Designing an antibody against a DUF6455 protein

A histidine on a helix stands out in this site, touched by both chains of the starting antibody. The target is a DUF6455 domain-containing protein from Pleomorphomonadaceae, possibly just one domain of it, and the binder is an antibody Fv. All structures and binding effects here are computed and would need experimental confirmation.

Target sequence: MTDRPNIDTAIPHLMGRMASTLGINPAEAFDPATIEAAAERCTHCPDVAACREWLDLAAIRGADRPPELCANHDLFEKAGQIETI

Starting antibody: VH: DVQLQESGPSLVKPSQTLSLTCSVTGDSITSGYWSWIRKFPGNRLEYMGYVDYTGGTKYNPSLKSRISITRDTSKNQYYLDLNSVTTEDTATYYCANEDFEYWGQGTLVTVSA VL: DIVLTQSPATLSVTPGNSVSLSCRASQSVSTLLHWYQQKSHESPRLLIKYAFIRNSGIPSRFRGRGRGTRFRLSINSVETEDFGMYFCQQLLSVPYTFGGGTKLEIK

Here is the predicted structure of the unmutated complex.
Amino acid sequence: MTDRPNIDTAIPHLMGRMASTLGINPAEAFDPATIEAAAERCTHCPDVAACREWLDLAAIRGADRPPELCANHDLFEKAGQIETI
Amino acid sequence: DVQLQESGPSLVKPSQTLSLTCSVTGDSITSGYWSWIRKFPGNRLEYMGYVDYTGGTKYNPSLKSRISITRDTSKNQYYLDLNSVTTEDTATYYCANEDFEYWGQGTLVTVSA
Amino acid sequence: DIVLTQSPATLSVTPGNSVSLSCRASQSVSTLLHWYQQKSHESPRLLIKYAFIRNSGIPSRFRGRGRGTRFRLSINSVETEDFGMYFCQQLLSVPYTFGGGTKLEIK
Repeated sequence: MTDRPNIDTAIPHLMGRMASTLGINPAEAFDPATIEAAAERCTHCPDVAACREWLDLAAIRGADRPPELCANHDLFEKAGQIETI
Repeated sequence: DVQLQESGPSLVKPSQTLSLTCSVTGDSITSGYWSWIRKFPGNRLEYMGYVDYTGGTKYNPSLKSRISITRDTSKNQYYLDLNSVTTEDTATYYCANEDFEYWGQGTLVTVSA
Repeated sequence: DIVLTQSPATLSVTPGNSVSLSCRASQSVSTLLHWYQQKSHESPRLLIKYAFIRNSGIPSRFRGRGRGTRFRLSINSVETEDFGMYFCQQLLSVPYTFGGGTKLEIK
């Protein structure tokens, strides 16, 4: 009777990689409808190769913010960036 | 849903070439990366290599002189060739997609005289 | 090659108890680490992708954490279906190496 099901909404692998790079767990940060919408945007991404390249660099140097090329840029930036001092 | 299935001979003699096919349904091998992995007796997994959407390949250096991974986009299949096998190549061979969410059922290949 | 060291090699647990499995990388892999379950005669089942993202269809009792070189897989309230082998895999660079595995068995 908990508020969280045993099974999470499907997350495309590059969306999961992007979220993980930014330190965001979508299942904890977003409701299922938001996750589903984000997955749909990522599935229709126009430049998967650029996304992979950015993620490869971020794995080496780190990253605080999503890239501008990401279809979920605004979503991840808000979730990963709380107003700082 | 994406499905992968390995096929090929289950018995290969030493010094011959081990040849396997991975048949893919539910996705096109013209996108993403497509891998071969094997599991030895004793539960050791070894990543072998991939072929990507351009037909480019990258191999485990330990296998570089013996391994070839190719594809046939018209059949939506990709292939493993491992040359000059020995009994130490006895393993269960798997194919898997880019994020390793989908694996074939695995095929045991025994290398024996 | 990036070496992944899993510990313990074997973990005995009574169903209903919780466990934590360790994976350590010889160099930083960022969050590029997957966790798998493999039962006898089955293909590996992806549990956790990218350190902490649960794969579709995986029960919430499975949780991953870690970044860099130290990673853990937690299983809360182990069920009888959870017994088997668990592997970690790094995805930073080819060869995408696997750990030696942890066998989870009934106590």

Numbering is sequential along each chain. Antibody residues are marked heavy or light, and unmarked residues belong to the target. The histidine is H13, on the same helix as G16, R17 and S20. Each step edits the working design, the best so far, and is compared with it.

1. Problem: Is the interaction likely to be reinforced by light T31N + K49W + I53L? Solution: Yes, likely reinforced, so this becomes the working design. In the framework, light W49 trades lysine's hydrogen bond to the I11 backbone for packing against I11, H13 and G16. In CDR-L2, light L53 extends its reach from G16 to S20 and N25. In CDR-L1, light N31 keeps a hydrogen bond to S20 and adds packing. Light S56 gains a bond to D8, while light Y50 leaves G16. Broader coverage of the helix may explain the gain.

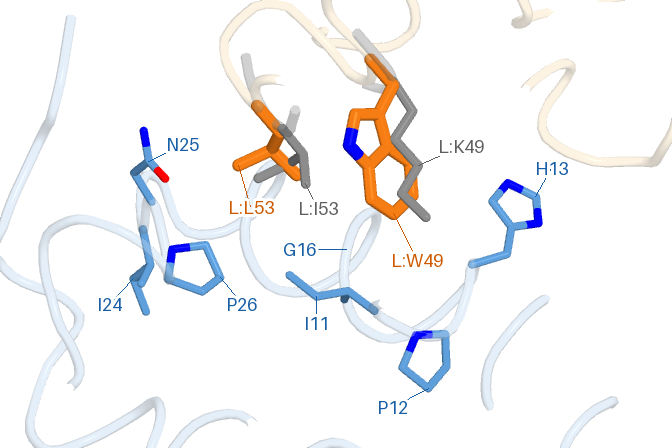
Light I53L and K49W near I11, H13, G16 and N25, with old side chains gray, new ones orange and target residues blue. In every panel, a dashed line is a polar contact in that particular model; the text counts only contacts that most of the models share.

2. Problem: Would you keep or drop heavy Y33W + heavy E98Y + light Y50W? Solution: Drop it; predicted binding suffers badly. Heavy Y33 lay against R52, heavy E98 formed a salt bridge with it, and light Y50 hydrogen-bonded to H13. The variant cannot be placed reliably, so lost charge pairing and crowding are only suspects.

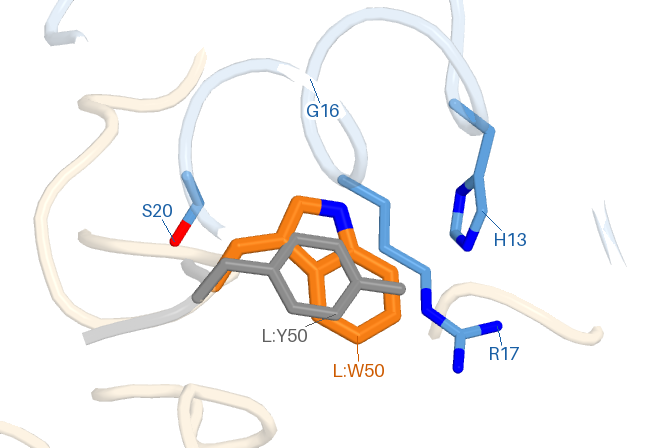
Light Y50W beside H13, G16, R17 and S20.

3. Problem: Could light L53W weaken the interaction? Solution: Yes, it likely weakens it greatly. Leucine fitted against G16, S20 and N25, whereas tryptophan yields no dependable binding geometry. This lone edit suggests too little room for a double ring.

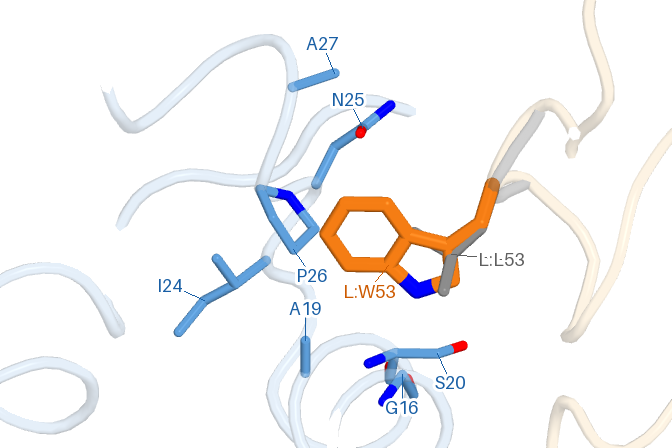
Light L53W, laid onto the earlier design's pose, near G16, S20 and N25.

4. Problem: Is binding likely to be reinforced by light Y50F + F52V + S56R? Solution: No, likely undermined severely. Light F50 stays on the helix but lacks the hydroxyl that bonded to H13. Light F52 covered S20, G23, I24 and N25, while the smaller valine only grazes S20 and N25. Light R56 rests on D8 and A10 without serine's hydrogen bond. Any of these losses could contribute.

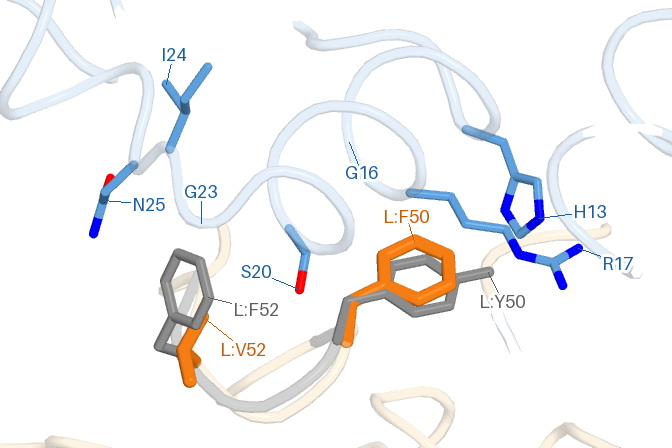
Light Y50F and F52V beside H13, S20, I24 and N25.

5. Problem: Would you keep or drop heavy Y33F + light N31D + light S56G? Solution: Drop it; modelled binding falls sharply. The original residues met R52, S20 and D8, respectively. Each edit removes a hydrogen-bond donor, but the variant's position is too uncertain to show which matters.

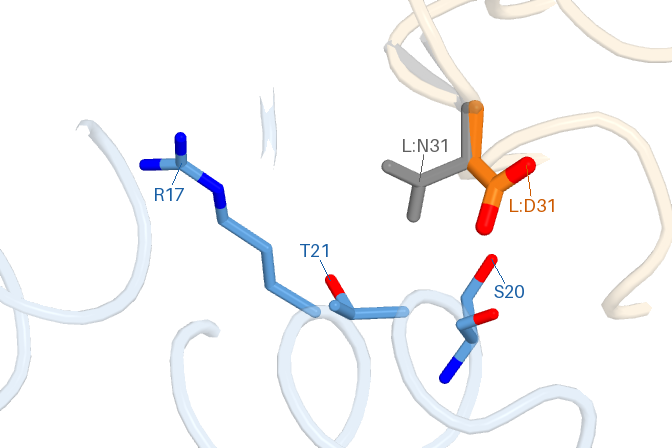
Light N31D, laid onto the earlier design's pose, near R17, S20 and T21.

6. Problem: Could heavy Y33W + light F52T + light S56D weaken the interaction? Solution: Yes, it likely weakens it substantially, and no trustworthy complex emerges. Threonine may cover too little of the patch under light F52, and aspartate at light 56 could repel D8. The larger ring's effect at R52 is unknown.

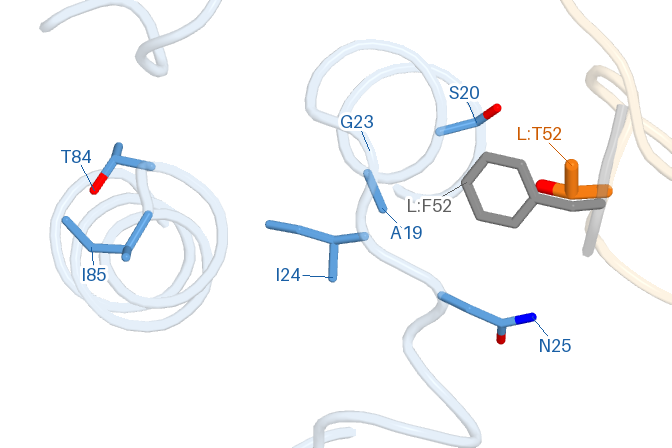
Light F52T near S20, G23, I24 and N25.

7. Problem: Is the interaction likely to be reinforced by heavy E98N + light Y50L + light L53I? Solution: No, likely far weaker. The edits remove the charge paired with R52 and the ring against H13, R17 and S20, and reshape the side chain on G16. With the docking unresolved, their effects cannot be separated.

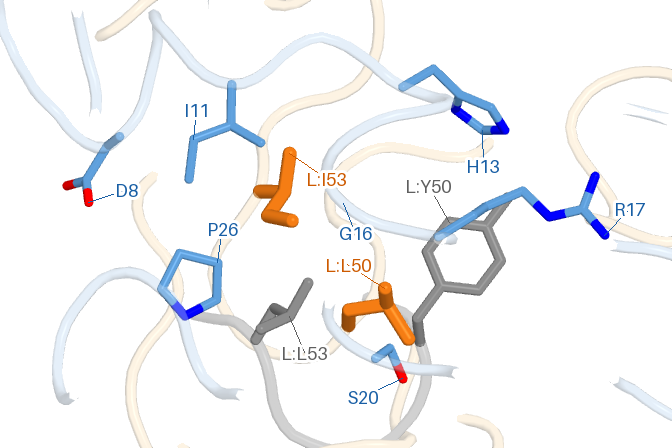
Light Y50L and L53I near H13, G16, R17 and S20.

8. Problem: Would you keep or drop light R54Y? Solution: Drop it; binding is expected to suffer. This CDR-L2 arginine hydrogen-bonded to N6 in the target's N-terminal loop, whereas tyrosine leans on R4. The packing apparently fails to repay the lost polar contact.

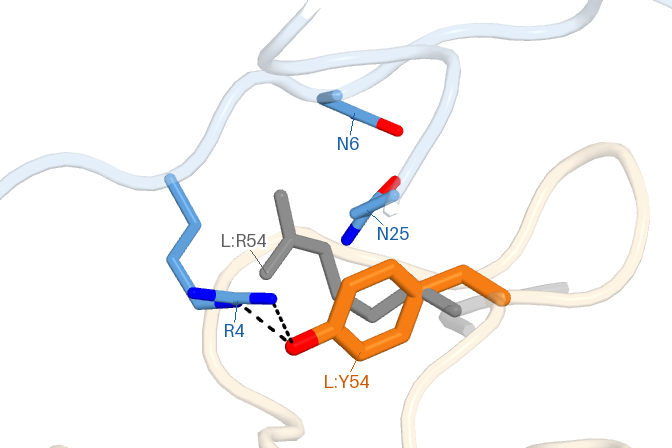
Light R54Y near R4 and N6.

9. Problem: Could light S30P + F52Y + S56T weaken the interaction? Solution: Yes, it likely weakens it a great deal. The old residues touched A59, the S20 to N25 stretch and D8, respectively. Proline might strain CDR-L1, but there is no credible arrangement in which to check.

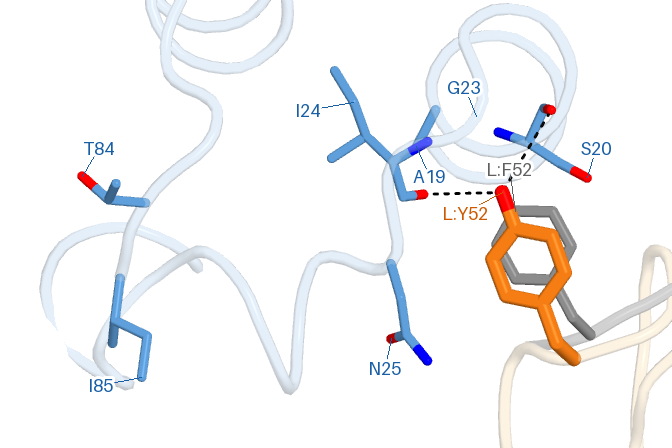
Light F52Y near S20, G23, I24 and N25.

10. Problem: Is binding likely to be reinforced by heavy D99S? Solution: Yes, likely reinforced, and the edit joins the working design. Both residues at this CDR-H3 position sit against H13, and light N31 even loses its packing on S20, so contacts do not explain the gain. A small neutral side chain may cost less to shield from water than a carboxylate.

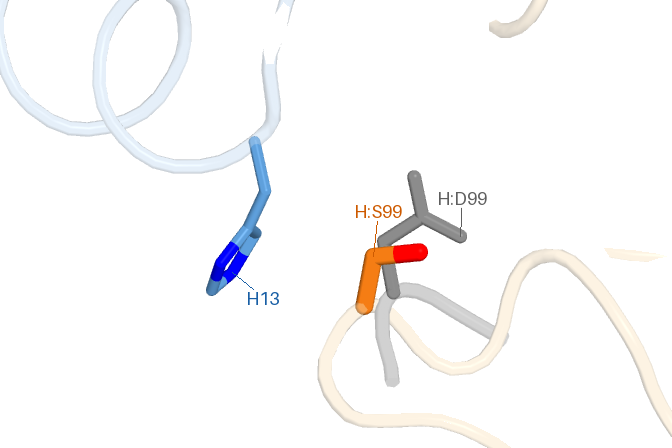
Heavy D99S beside H13.

11. Problem: Would you keep or drop light S30N? Solution: Either way; predicted binding hardly shifts, so serine stays. Asparagine exchanges packing on A59 for a hydrogen bond to its backbone, and light R67 gains one to the T21 backbone. Extra bonds need not help, perhaps because they replace bonds to water.

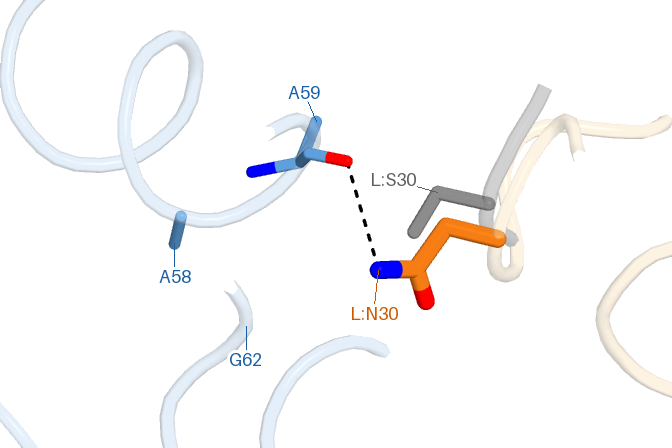
Light S30N near A58 and A59.

12. Problem: Could heavy S99D + light W49K + light L53I weaken the interaction? Solution: Yes, it likely weakens it. These reversions return the acid to H13, exchange the broad packing of light W49 for a bond to the I11 backbone, and lose the reach of light L53 to N25. A new salt bridge from light R54 to D8 and a backbone bond from light S60 to N6 apparently cannot compensate.

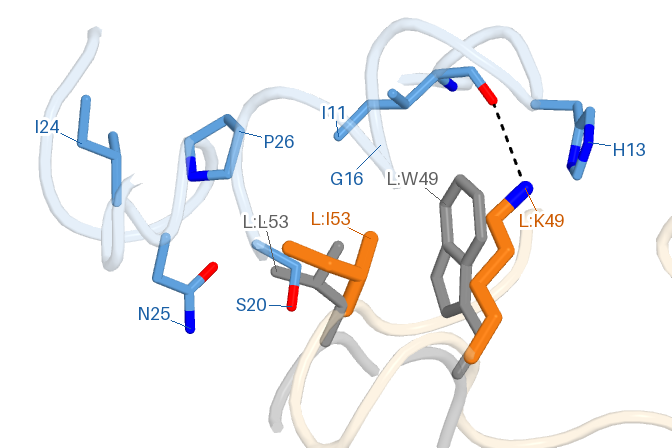
Light L53I and W49K near I11, H13, G16 and N25.

13. Problem: Is the interaction likely to be reinforced by light L32Q + L33F + S56L? Solution: Yes, likely reinforced, and all three are carried forward. Light Q32 keeps leucine's contact with A59, and its amide adds a hydrogen bond to R17. Light L56 settles against D8 and A10, which serine by now only brushed. Light 33 has no lasting target contact in either form. Light S30 and light N31 gain bonds to the A59 backbone and T21, respectively. No single edit can claim the credit.

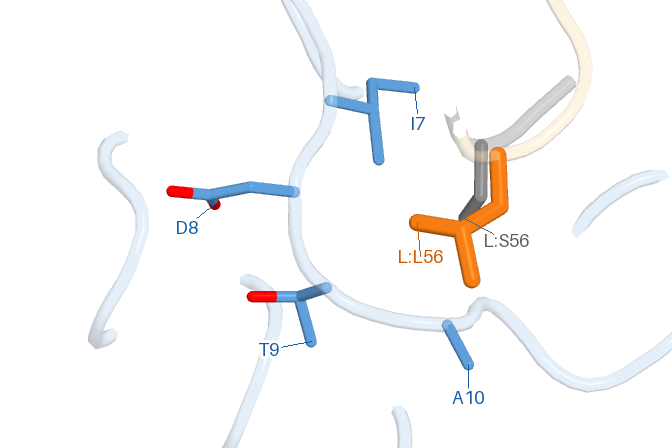
Light S56L beside D8, T9 and A10.

14. Problem: Would you keep or drop heavy Y33N + light S30T + light L56Y? Solution: Drop it; computed binding declines. Light T30 preserves the A59 contacts, but heavy N33 loses touch with R52, and light Y56 keeps A10 without D8. Aromatic rings pack well against arginine, so losing one in CDR-H1 plausibly contributes.

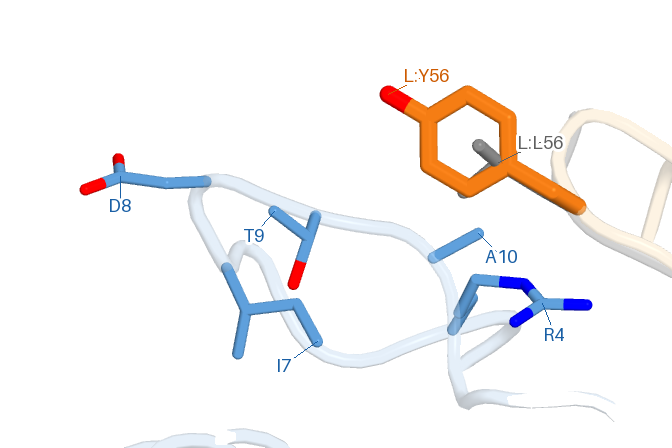
Light L56Y near D8 and A10.

15. Problem: Could heavy G32R + heavy E98Q + light R54F weaken the interaction? Solution: Yes, it likely weakens it drastically, leaving the binding mode undetermined. Heavy G32 skimmed R52, so adding arginine while neutralizing heavy E98 may turn attraction into repulsion. Phenylalanine also cannot reproduce the bond from light R54 to the P5 backbone.

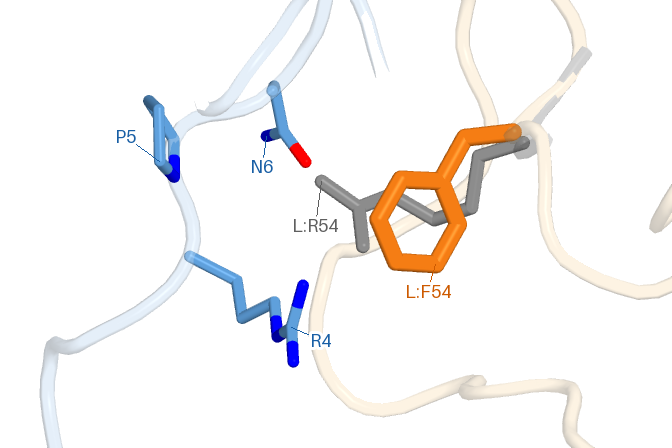
Light R54F, laid onto the earlier design's pose, near R4, P5 and N6.

16. Problem: Is binding likely to be reinforced by heavy Y33W + light W49Q + light L56R? Solution: No, likely undermined heavily. Heavy W33 still meets R52, and light R56 still meets D8 and A10. Light Q49, however, gives up I11 and G16 and scarcely reaches H13. Light S30 leaves A59, and light N31 loses its T21 bond. Thinner coverage of the helix is a plausible cause.

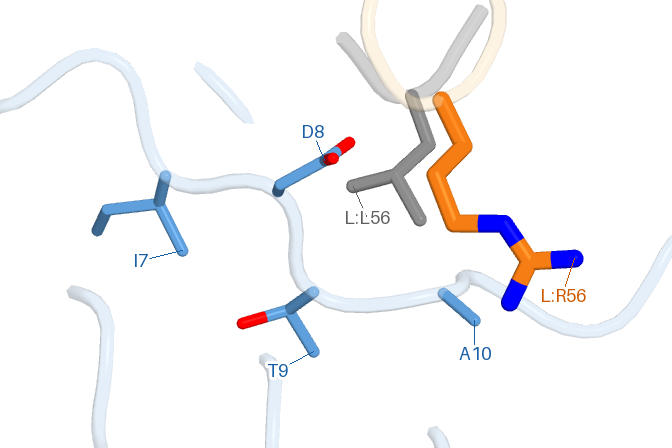
Light L56R beside D8 and A10.

17. Problem: Would you keep or drop heavy S99T + light F52Y + light L56P? Solution: Drop it; predicted binding is much poorer. Heavy T99 stays on H13. Light Y52 adds bonds to the S20 and I24 backbones but leaves G23, and light P56 retains only a faint touch on D8. Light L92 picks up A59, yet the bonds from light S30 to A59 and light N31 to T21 vanish. The losses seem to outweigh the gains.

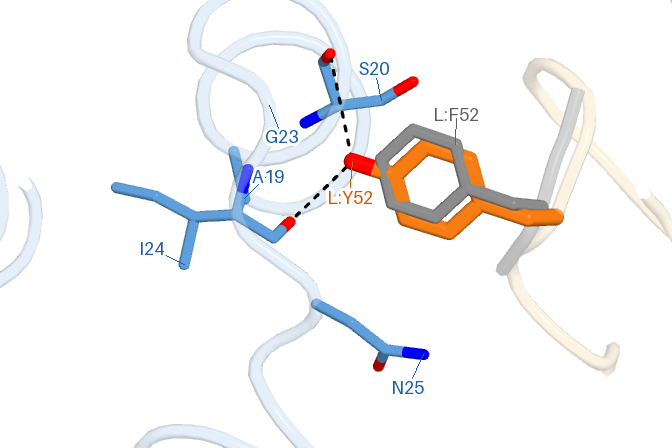
Light F52Y beside S20, G23, I24 and N25.

The best design overall comes from step 13 and carries heavy D99S and light T31N + L32Q + L33F + K49W + I53L + S56L. Its interface is modelled with confidence, and it is predicted to bind far better than the start.

Final antibody: VH: DVQLQESGPSLVKPSQTLSLTCSVTGDSITSGYWSWIRKFPGNRLEYMGYVDYTGGTKYNPSLKSRISITRDTSKNQYYLDLNSVTTEDTATYYCANESFEYWGQGTLVTVSA VL: DIVLTQSPATLSVTPGNSVSLSCRASQSVSNQFHWYQQKSHESPRLLIWYAFLRNLGIPSRFRGRGRGTRFRLSINSVETEDFGMYFCQQLLSVPYTFGGGTKLEIK

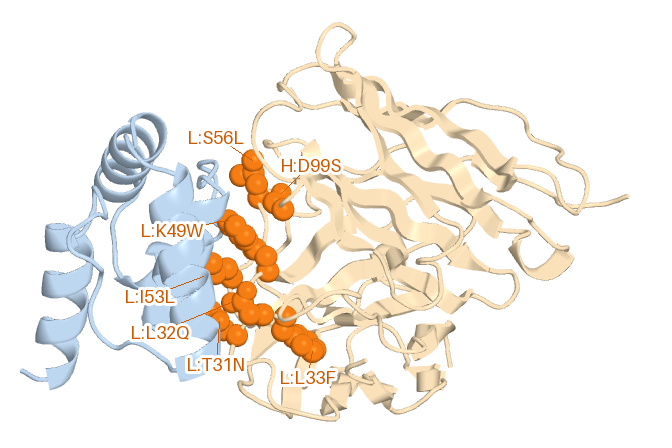
The final complex, target pale blue and binder pale orange, with side chains that differ from the start as orange spheres.

The predictions favor covering the target's H13 to S20 helix and adjoining loops with tryptophan at light 49, tyrosine at light 50, phenylalanine at light 52 and leucine at light 53. Around that core, they favor amides at light 31 and 32 for S20, T21 and R17, arginine at light 54 for the N-terminal loop, and leucine at light 56 against D8 and A10. Light 30 accepts serine or asparagine. On the heavy chain, they favor serine over aspartate at 99 beside H13, and retaining tyrosine 33 and glutamate 98 against R52. Most of these preferences rest on grouped edits.

The clearest things to avoid, each tested alone, are tryptophan at light 53 and tyrosine at light 54. Grouped edits also caution against shrinking the aromatic core or removing the negative charge that faces R52.